Scientist: The binder covers a mostly helical, leucine-rich face of a bacterial GTP pyrophosphokinase, edged with charged side chains and loops. The target is MSSRKDRGVTFALQNPEAVAGQRPKRGRTRASSPSLSGRVANHGATIEDALELALRVHRGKTDKAGAPYILHVLRVMLAMEDDTARMAAVLHDVVEDSDCTLADLRAQGFPRKVVAAVDALTRRPGESYEAFVLRAAANPIARRVKLADLEDNMDVRRLNALEQADLERLRRYRRAWEILHSVCARRTNRRRR

The starting binder, a three-helix miniprotein, is SDEEIKKREYKIAKIFYKLLLKVYGKEGLKKMIEKQIKTEEERKMENSILYRFLKLLENFLTQ

Computed backbone of the complex, before any changes:
């Protein structure tokens, strides 16, 4: 029985369109954010900190069928088996969907492996979708999160109807899923060493 | 181990419950959980991990 259900997330919330003209800004432009300049990371951030941040970022957002977006995030988290992967899953769209930056995640004290996974899960300006998928596949944590993310997004039981845009999105997701599934099978064999 | 995973998931459910209470309030959270449980049941997804998690949250509301 599939555990995936509340999907139909609008693609804008899941994968913002790669509209040219957006300039990624790292670090320096955050000088106008006083909360960042005053922060001191004095202990490691936990799954509770990740959940709190995700709830704040996704507050009021819904999937295509009107369910709270946080439930998609929860389903992806529940597919993970350790807290490092759980935190990455919880945060996987936080940078994509808000003003939160990778530097903000580091300042909050999230482990470096979590921040690296979120980086690998955040599409870059000018990056083709295929290149993005391959980059996510190269990170062991991001690979697992992206696979679960795609499987959740492809659960058509959650879609009220299949419009043309849904079909285009599902075709893209299925191709990405095939790439990741093939890579996971090969990397699983290598990691047994 | 399966027991360690289940214990950790229970702890995470409790954490999530407390955070959701802060965000939605008790009545808002109750309505959301009830709606999502009903949606899972209507779609015959009672065996899903999400459904079990929602039932844990519902149980916390009654304590």
């Amino acid at each position: 029985m599939s555990s995936r259900k509340d999907r139909g997330v609008t693609f804008a919330l899941q994968n913002p369109e790669a509209v040219a003209g957006q300039r990624p800004k790292r670090g320096r432009t955050r000088a106008s954010s006083p909360s960042l300049s005053g922060r001191v990371a004095n202990h490691g951030a936990t799954i509770e900190d990740a959940l709190e941040l995700a709830l704040r970022v996704h507050r009021g957002k819904t999937d295509k069928a009107g369910a709270p977006y946080i439930l998609h995030v929860l389903r992806v988290m529940l597919a993970m088996e350790d807290d490092t992967a759980r935190m990455a899953a919880v945060l996987h769209d936080v940078v994509e969907d808000s003003d939160c930056t990778l530097a903000d995640l580091r300042a909050q004290g999230f482990p470096r492996k979590v921040v690296a996974a979120v980086d690998a899960l955040t599409r870059r300006p000018g990056e083709s979708y295929e290149a993005f998928v391959l980059r996510a596949a190269a990170n062991p944590i991001a690979r697992r999160v992206k696979l679960a993310d795609l499987e959740d997004n492809m659960d058509v039981r959650r879609l009220n109807a299949l419009e043309q845009a849904d079909l285009e999105r599902l075709r893209r997701y299925r191709r990405a899923w095939e790439i990741l599934h093939s890579v996971c099978a090969r990397r699983t064999n290598r990691r047994r060493r | 181990s399966d027991e360690e995973i289940k214990k950790r998931e229970y702890k995470i459910a409790k954490i999530f419950y407390k955070l959701l209470l802060k965000v939605y309030g008790k009545e808002g959270l109750k309505k959301m959980i009830e709606k999502q449980i009903k949606t899972e049941e209507e779609r015959k997804m009672e065996n899903s991990i999400l459904y079990r998690f929602l039932k844990l949250l519902e149980n916390f509301l009654t304590q």

Colleague: All the structures and binding effects here are computed, not measured. Each design makes swaps in the running best binder and is compared with it.

Scientist: Is predicted binding enhanced by valine in place of Ile12, leucine in place of Phe16 and lysine in place of Gln36?

Colleague: No, it is greatly diminished. Ile12 originally meets target Met77 and Arg86, Phe16 sits among target Leu51, Leu55, Ile70 and Leu74, and Gln36 touches target Leu71. The new design has no reliable pose, so I can't trace which swap does the damage.

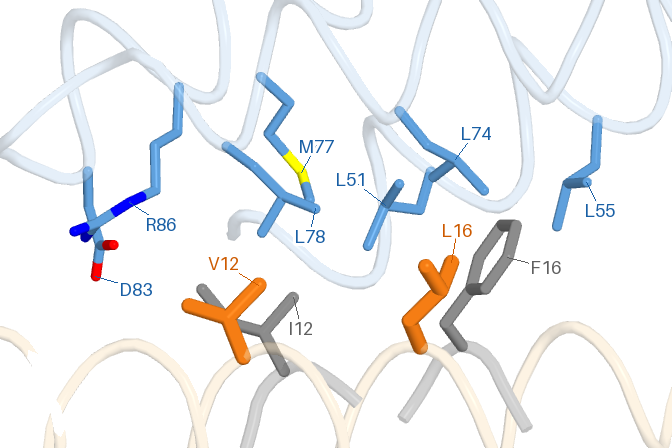
Leucine in place of Phe16 and valine in place of Ile12 near target Leu51, Leu55, Leu74 and Met77, with old side chains gray, new ones orange and target residues blue. Only one of the repeated predictions is pictured each time, with dashes for its possible hydrogen bonds; the description keeps to bonds found in a majority of the models.

Scientist: I'm worried lysine in place of Ile49 might wreck binding. Should I be?

Colleague: No, it should enhance it. Isoleucine, on the third helix, simply rests against target Leu78. Lysine keeps that contact and adds a hydrogen bond to Leu78's backbone, while binder Leu50 gains target Leu71. A long carbon chain with a polar tip seems to suit this spot. This becomes the running best.

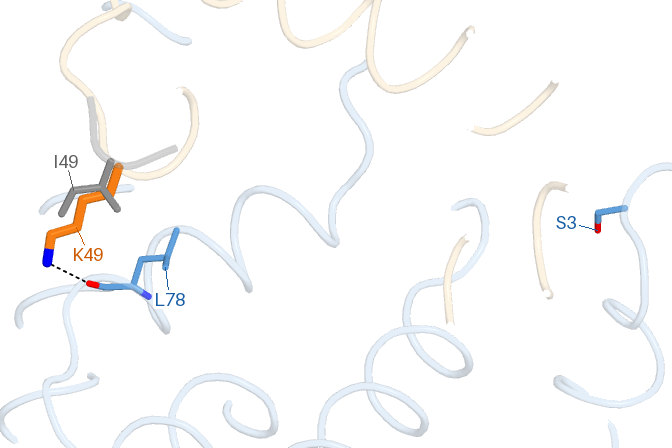
Lysine in place of Ile49, with target Leu78.

Scientist: Is binding lost with aspartate in place of Leu19, arginine in place of Leu20 and alanine in place of Val23?

Colleague: Yes, predicted binding declines steeply. Along the first helix, position 19 loses target Leu51 and Glu52, keeping only Leu55. Arg20 still touches that leucine but brings positive charge near target Arg59, which Ala23 no longer reaches. Charging a greasy patch probably hurts, though the swaps can't be separated.

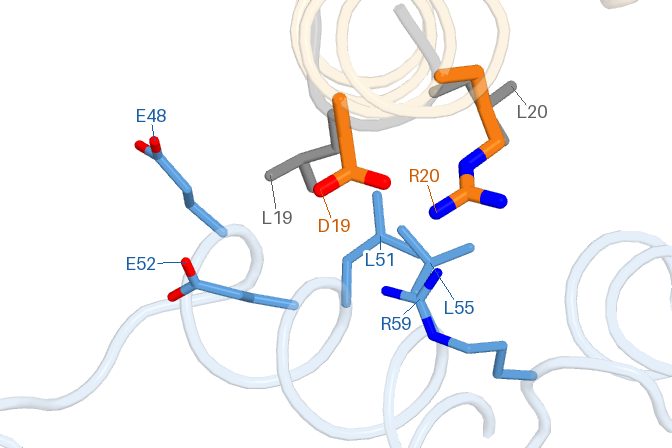
Aspartate in place of Leu19 and arginine in place of Leu20, with target Leu51, Glu52, Leu55 and Arg59.

Scientist: Does the prediction improve with histidine in place of Arg8, glutamate in place of Arg43 and tyrosine in place of Lys49?

Colleague: No, it is far worse. Position 8 trades a salt bridge with target Asp83 for hydrogen bonds to Asp83 and Arg86. Glu43 only grazes target Arg157 and Arg158, despite its complementary charge, and the backbone hydrogen bond to Arg157 goes. Tyr49 touches target Leu78 without bonding to it. These losses may add up.

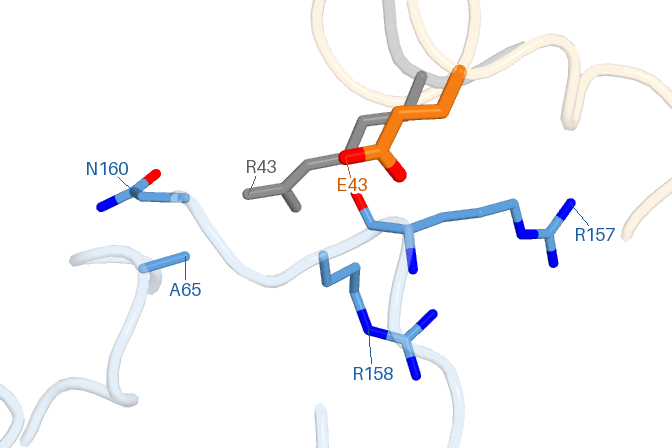
Glutamate in place of Arg43, with target Arg157 and Arg158.

Scientist: Should I worry about histidine in place of Val23?

Colleague: No, it seems to leave predicted binding alone. Histidine keeps valine's contact with target Arg59 and adds Leu55, so there is apparently room for a ring, but no clear reward. Valine stays.

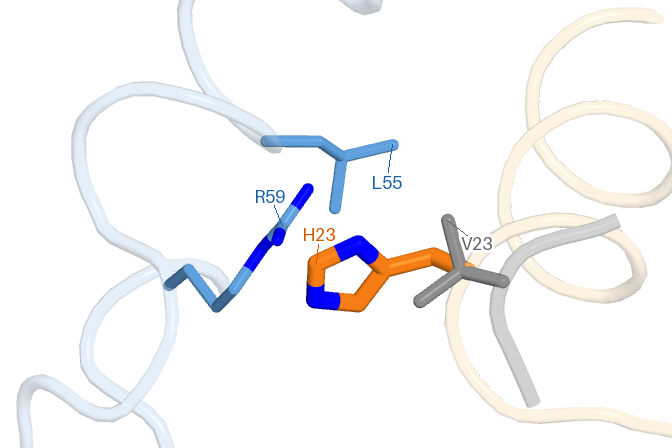
Histidine in place of Val23, with target Leu55 and Arg59.

Scientist: Is binding lost with tryptophan in place of Glu9, glutamate in place of Gly25 and tryptophan in place of Lys44?

Colleague: No, it's predicted to be preserved. Trp9 lies against target Leu78 as glutamate does, and neither new loop residue holds the target. Binder Lys49 loses its hydrogen bond while Leu50 and Phe53 gain target Leu74 and Met77, respectively, perhaps compensating. The running best stands.

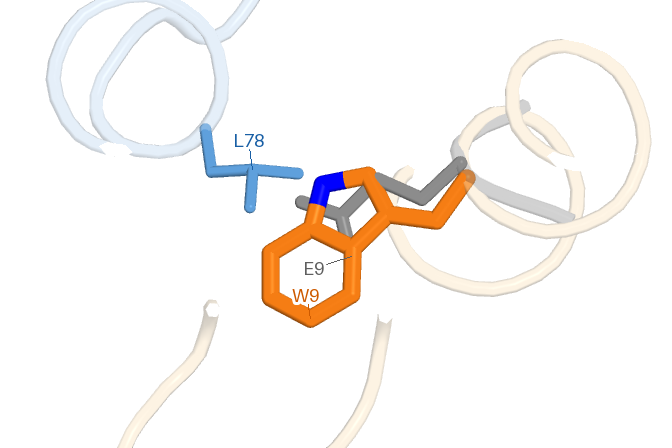
Tryptophan in place of Glu9, with target Leu78.

Scientist: Is binding enhanced by tryptophan in place of Phe16, valine in place of Leu19 and glutamine in place of Tyr24?

Colleague: No, it's essentially unaltered in the prediction. Trp16 keeps the hydrophobic contacts and adds target Met77, Val19 adds target Glu48, and position 24 stays clear. Binder Lys18 and Lys22 form salt bridges with target Glu48 and Glu52, but Arg43 loses its hydrogen bond. Other nonpolar shapes appear to fit, though nothing carries forward.

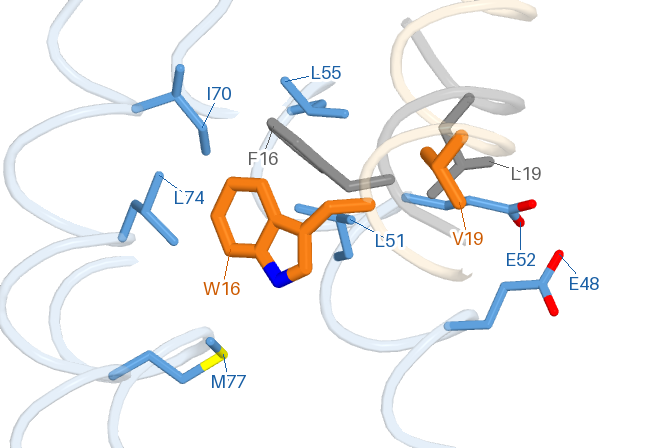
Tryptophan in place of Phe16 and valine in place of Leu19, with target Glu48, Leu51, Leu74 and Met77.

Scientist: Might leucine in place of Phe53 spoil binding?

Colleague: Yes, binding is predicted to worsen. The ring presses against target Leu74 and Leu78, whereas leucine scarcely reaches either, and binder Phe16 loses target Leu51. This lone swap suggests that being hydrophobic isn't enough here: size and shape matter too.

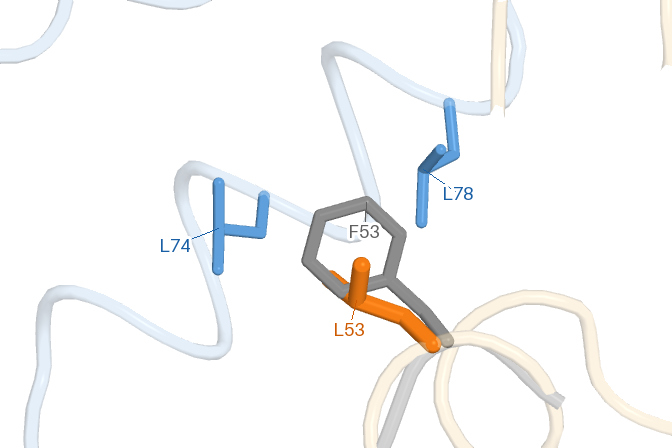
Leucine in place of Phe53 near target Leu74 and Leu78, with the old binder laid onto the new pose.

Scientist: Is binding lost with arginine in place of Ile5, methionine in place of Phe16 and glutamine in place of Glu40?

Colleague: No, it should hold steady. Flexible, nonpolar Met16 keeps the ring's partners and adds target Leu55. Position 5 leaves target Glu81, and position 40 loses a salt bridge with target Arg158, so those contacts look dispensable in this combination. The running best is unchanged.

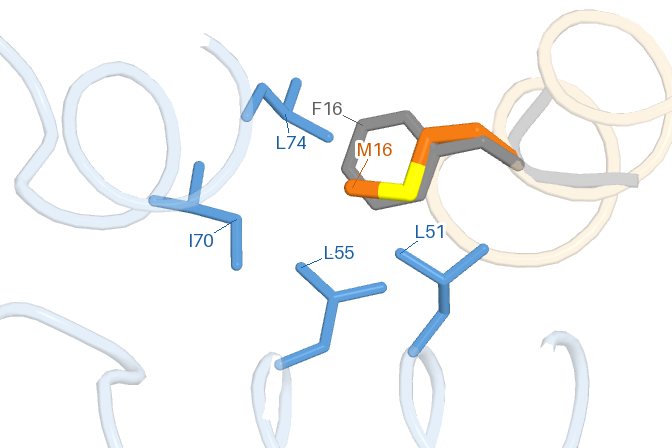
Methionine in place of Phe16, with target Leu51, Leu55, Ile70 and Leu74.

Scientist: Is binding enhanced by tryptophan in place of both Tyr24 and Lys49, with leucine in place of Phe53?

Colleague: No, the prediction falls sharply. Trp24 newly reaches target Pro68 and Ile70, and Trp49 adds target Met77 but gives up the hydrogen bond to Leu78. Leu53, already unfavorable alone, just brushes target Leu74. Bulk elsewhere apparently can't replace the missing ring.

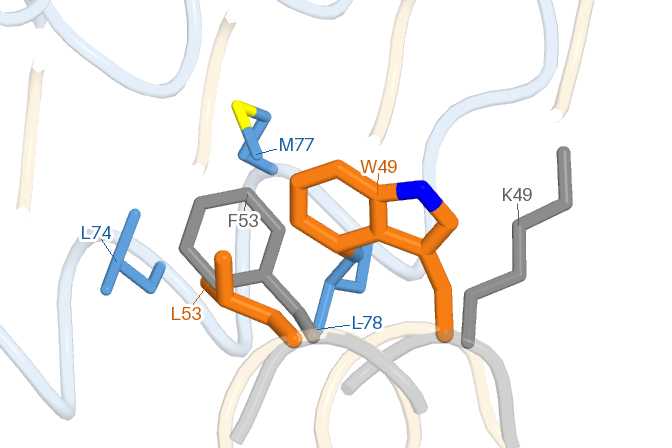
Tryptophan in place of Lys49 and leucine in place of Phe53 near target Leu74, Met77 and Leu78, with the old binder laid onto the new pose.

Scientist: I'm uneasy about valine in place of Ile5, phenylalanine in place of Lys49 and glutamate in place of Phe53. Should I be?

Colleague: Yes, binding is predicted to worsen greatly. The old residues touch target Glu81, Leu74 and Leu78, but the new design can't be placed with confidence. Burying a carboxylate against leucines is costly, so I suspect Glu53, though it isn't isolated.

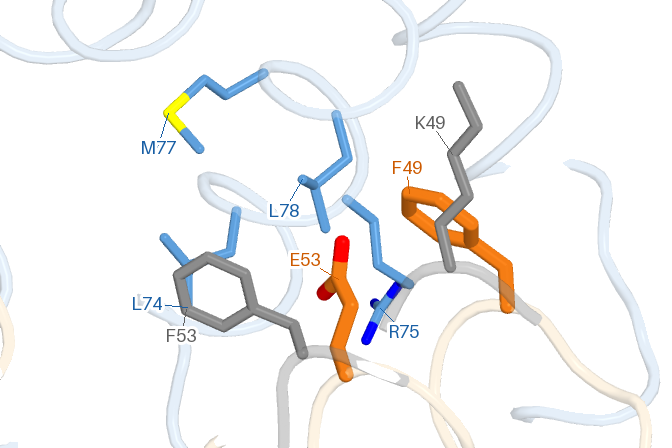
Glutamate in place of Phe53 and phenylalanine in place of Lys49 near target Leu74 and Leu78, with the variant laid onto the earlier pose.

Scientist: Is binding lost with tryptophan in place of Leu19, alanine in place of Gln36 and isoleucine in place of Leu50?

Colleague: Yes, predicted binding declines. Trp19 hydrogen-bonds to target Glu48 but leaves Leu51 and Leu55. Ala36 hardly reaches target Leu71, and Ile50 shifts from that residue to Leu74 and Leu78. Thinner cover on the leucines may outweigh the new polar contacts.

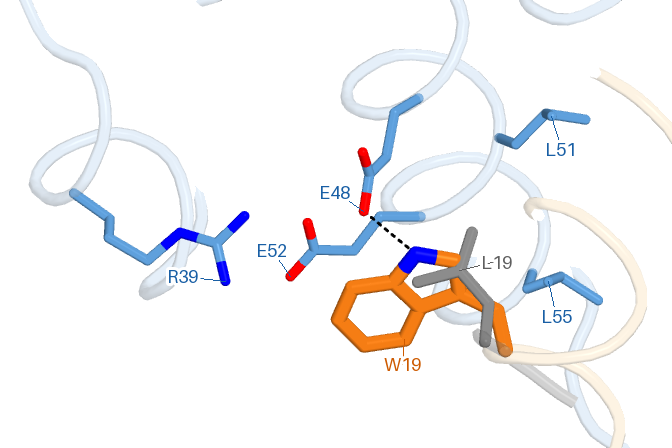
Tryptophan in place of Leu19, with target Glu48, Leu51, Glu52 and Leu55.

Scientist: Is binding enhanced by phenylalanine in place of Leu20, asparagine in place of Lys22 and glutamine in place of Tyr24?

Colleague: Yes, it's predicted to be enhanced. Phe20 offers a broader face to the same partner, target Leu55. Gln24 reaches target Arg59 where tyrosine has no lasting contact, and position 22 remains free. Binder Met32 and Leu50 gain target Leu71 and Leu74, respectively. No swap can take sole credit, and all three enter the running best.

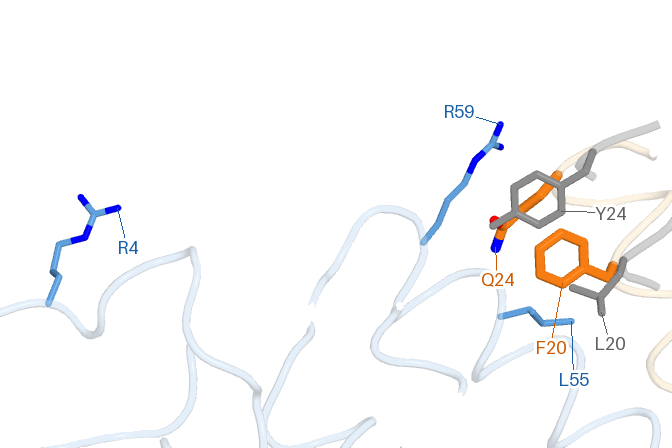
Glutamine in place of Tyr24 and phenylalanine in place of Leu20, with target Leu55 and Arg59.

Scientist: Could leucine in place of Ile5 do harm?

Colleague: No, binding is expected to stay about level. These similarly sized side chains both rest against target Glu81, and their branching seems unimportant. Isoleucine stays.

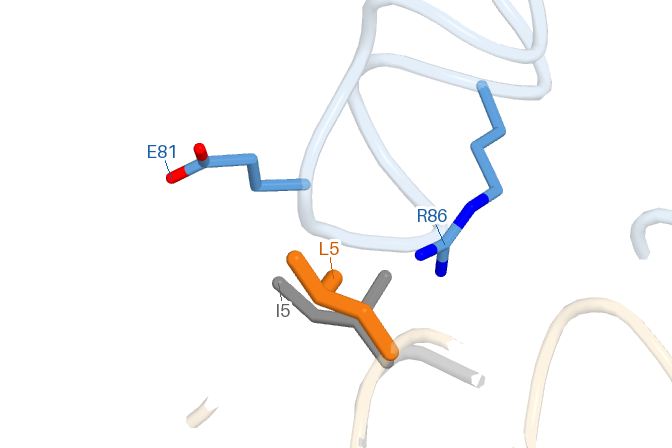
Leucine in place of Ile5, with target Glu81 and Arg86.

Scientist: Is binding lost with threonine in place of Val23?

Colleague: No, the prediction holds. Valine now leans on target Leu55 and Arg56, while threonine instead makes a backbone hydrogen bond with target Arg59. It looks like an even trade, and valine remains.

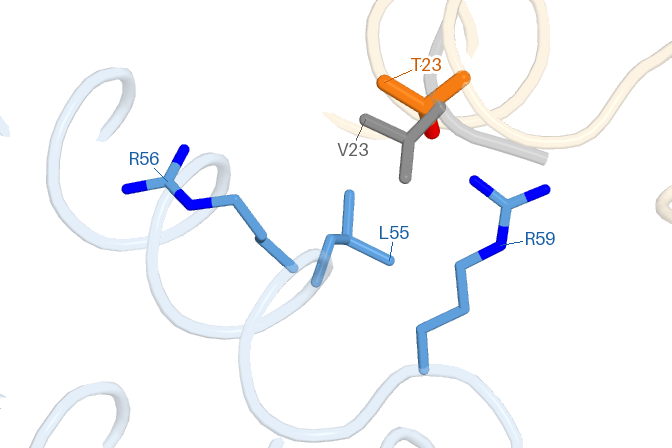
Threonine in place of Val23, with target Leu55, Arg56 and Arg59.

Scientist: Is binding enhanced by histidine in place of Val23, tyrosine in place of Gln24 and alanine in place of Arg43?

Colleague: No, predicted binding is essentially unaltered. His23 adds a hydrogen bond to target Glu52, and Tyr24 keeps target Arg59. Ala43 still touches target Arg157 but loses the hydrogen bond and Arg158. Neither Gln24 nor Arg43 seems indispensable, though the running best keeps both.

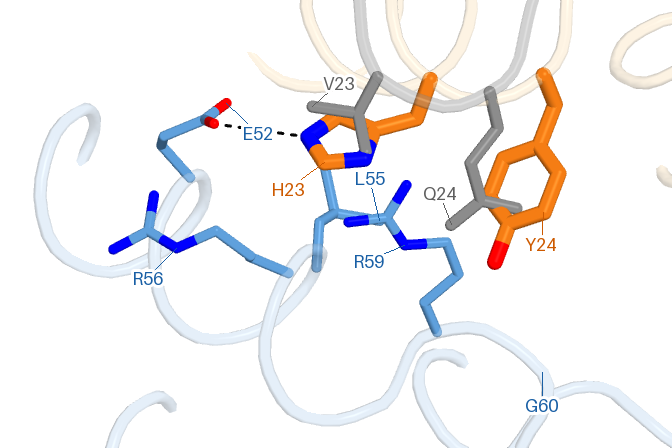
Histidine in place of Val23 and tyrosine in place of Gln24, with target Glu52, Leu55, Arg56 and Arg59.

Scientist: Should I worry about arginine in place of Leu19, proline in place of Lys49 and phenylalanine in place of Leu50?

Colleague: Yes, binding is predicted to be far weaker. Arg19 forms a salt bridge with target Glu52 but leaves Leu51. Pro49 loses the hydrogen bond and most of its contact with target Leu78, and may disturb the helix. Phe50 trades target Leu74 for Leu71 and Leu78. Any of these could contribute.

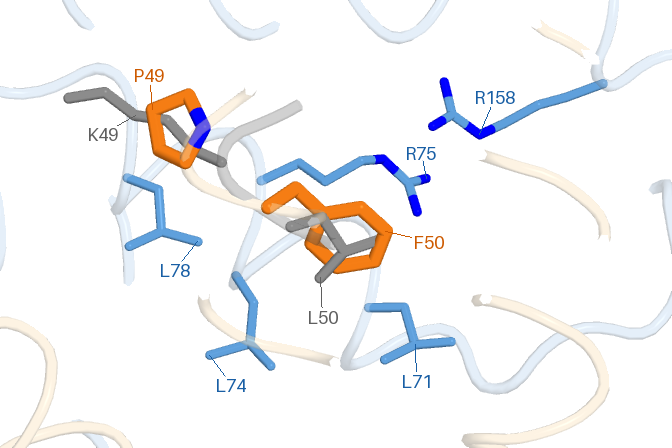
Phenylalanine in place of Leu50 and proline in place of Lys49, with target Leu71, Leu74, Arg75 and Leu78.

Scientist: Which design comes out best overall?

Colleague: The one carrying Phe20, Asn22, Gln24 and Lys49, with a confidently modelled interface and a far better prediction than the start. Its sequence is SDEEIKKREYKIAKIFYKLFLNVQGKEGLKKMIEKQIKTEEERKMENSKLYRFLKLLENFLTQ

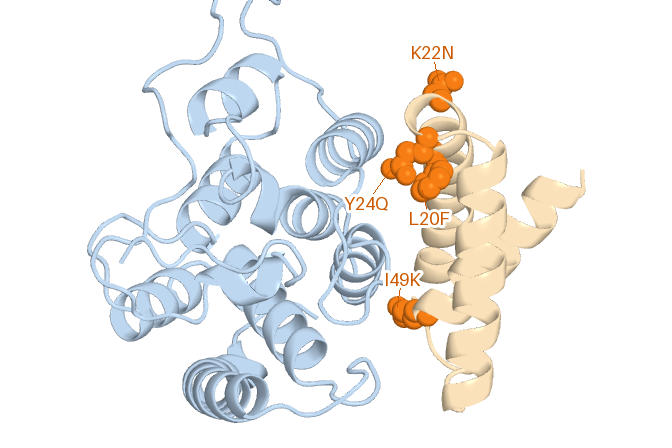
The final complex, target pale blue and binder pale orange, with side chains that differ from the start as orange spheres.

Scientist: So what does this target want from a binder?

Colleague: The predictions favor nonpolar cover for its leucines. The clearest preferences are binder Phe53 against target Leu74 and Leu78, and Lys49 at Leu78, offering both a carbon chain and a hydrogen bond donor. On the first helix, the favored design has Ile12 against target Met77, a large hydrophobe at 16 against Ile70 and Leu74, a modest one at 19 against Leu51, and Phe20 against Leu55. Binder Met32, Gln36 and Leu50 cover target Leu71 and Arg75, and Arg8 pairs with target Asp83. Binder positions 5 and 23 are more forgiving.

The predictions disfavor shrinking Phe53. Less certainly, since these swaps come in groups, they argue against charge at binder positions 19, 20 and 53, and against rings or proline at 49. Extra contacts alone don't promise a better prediction.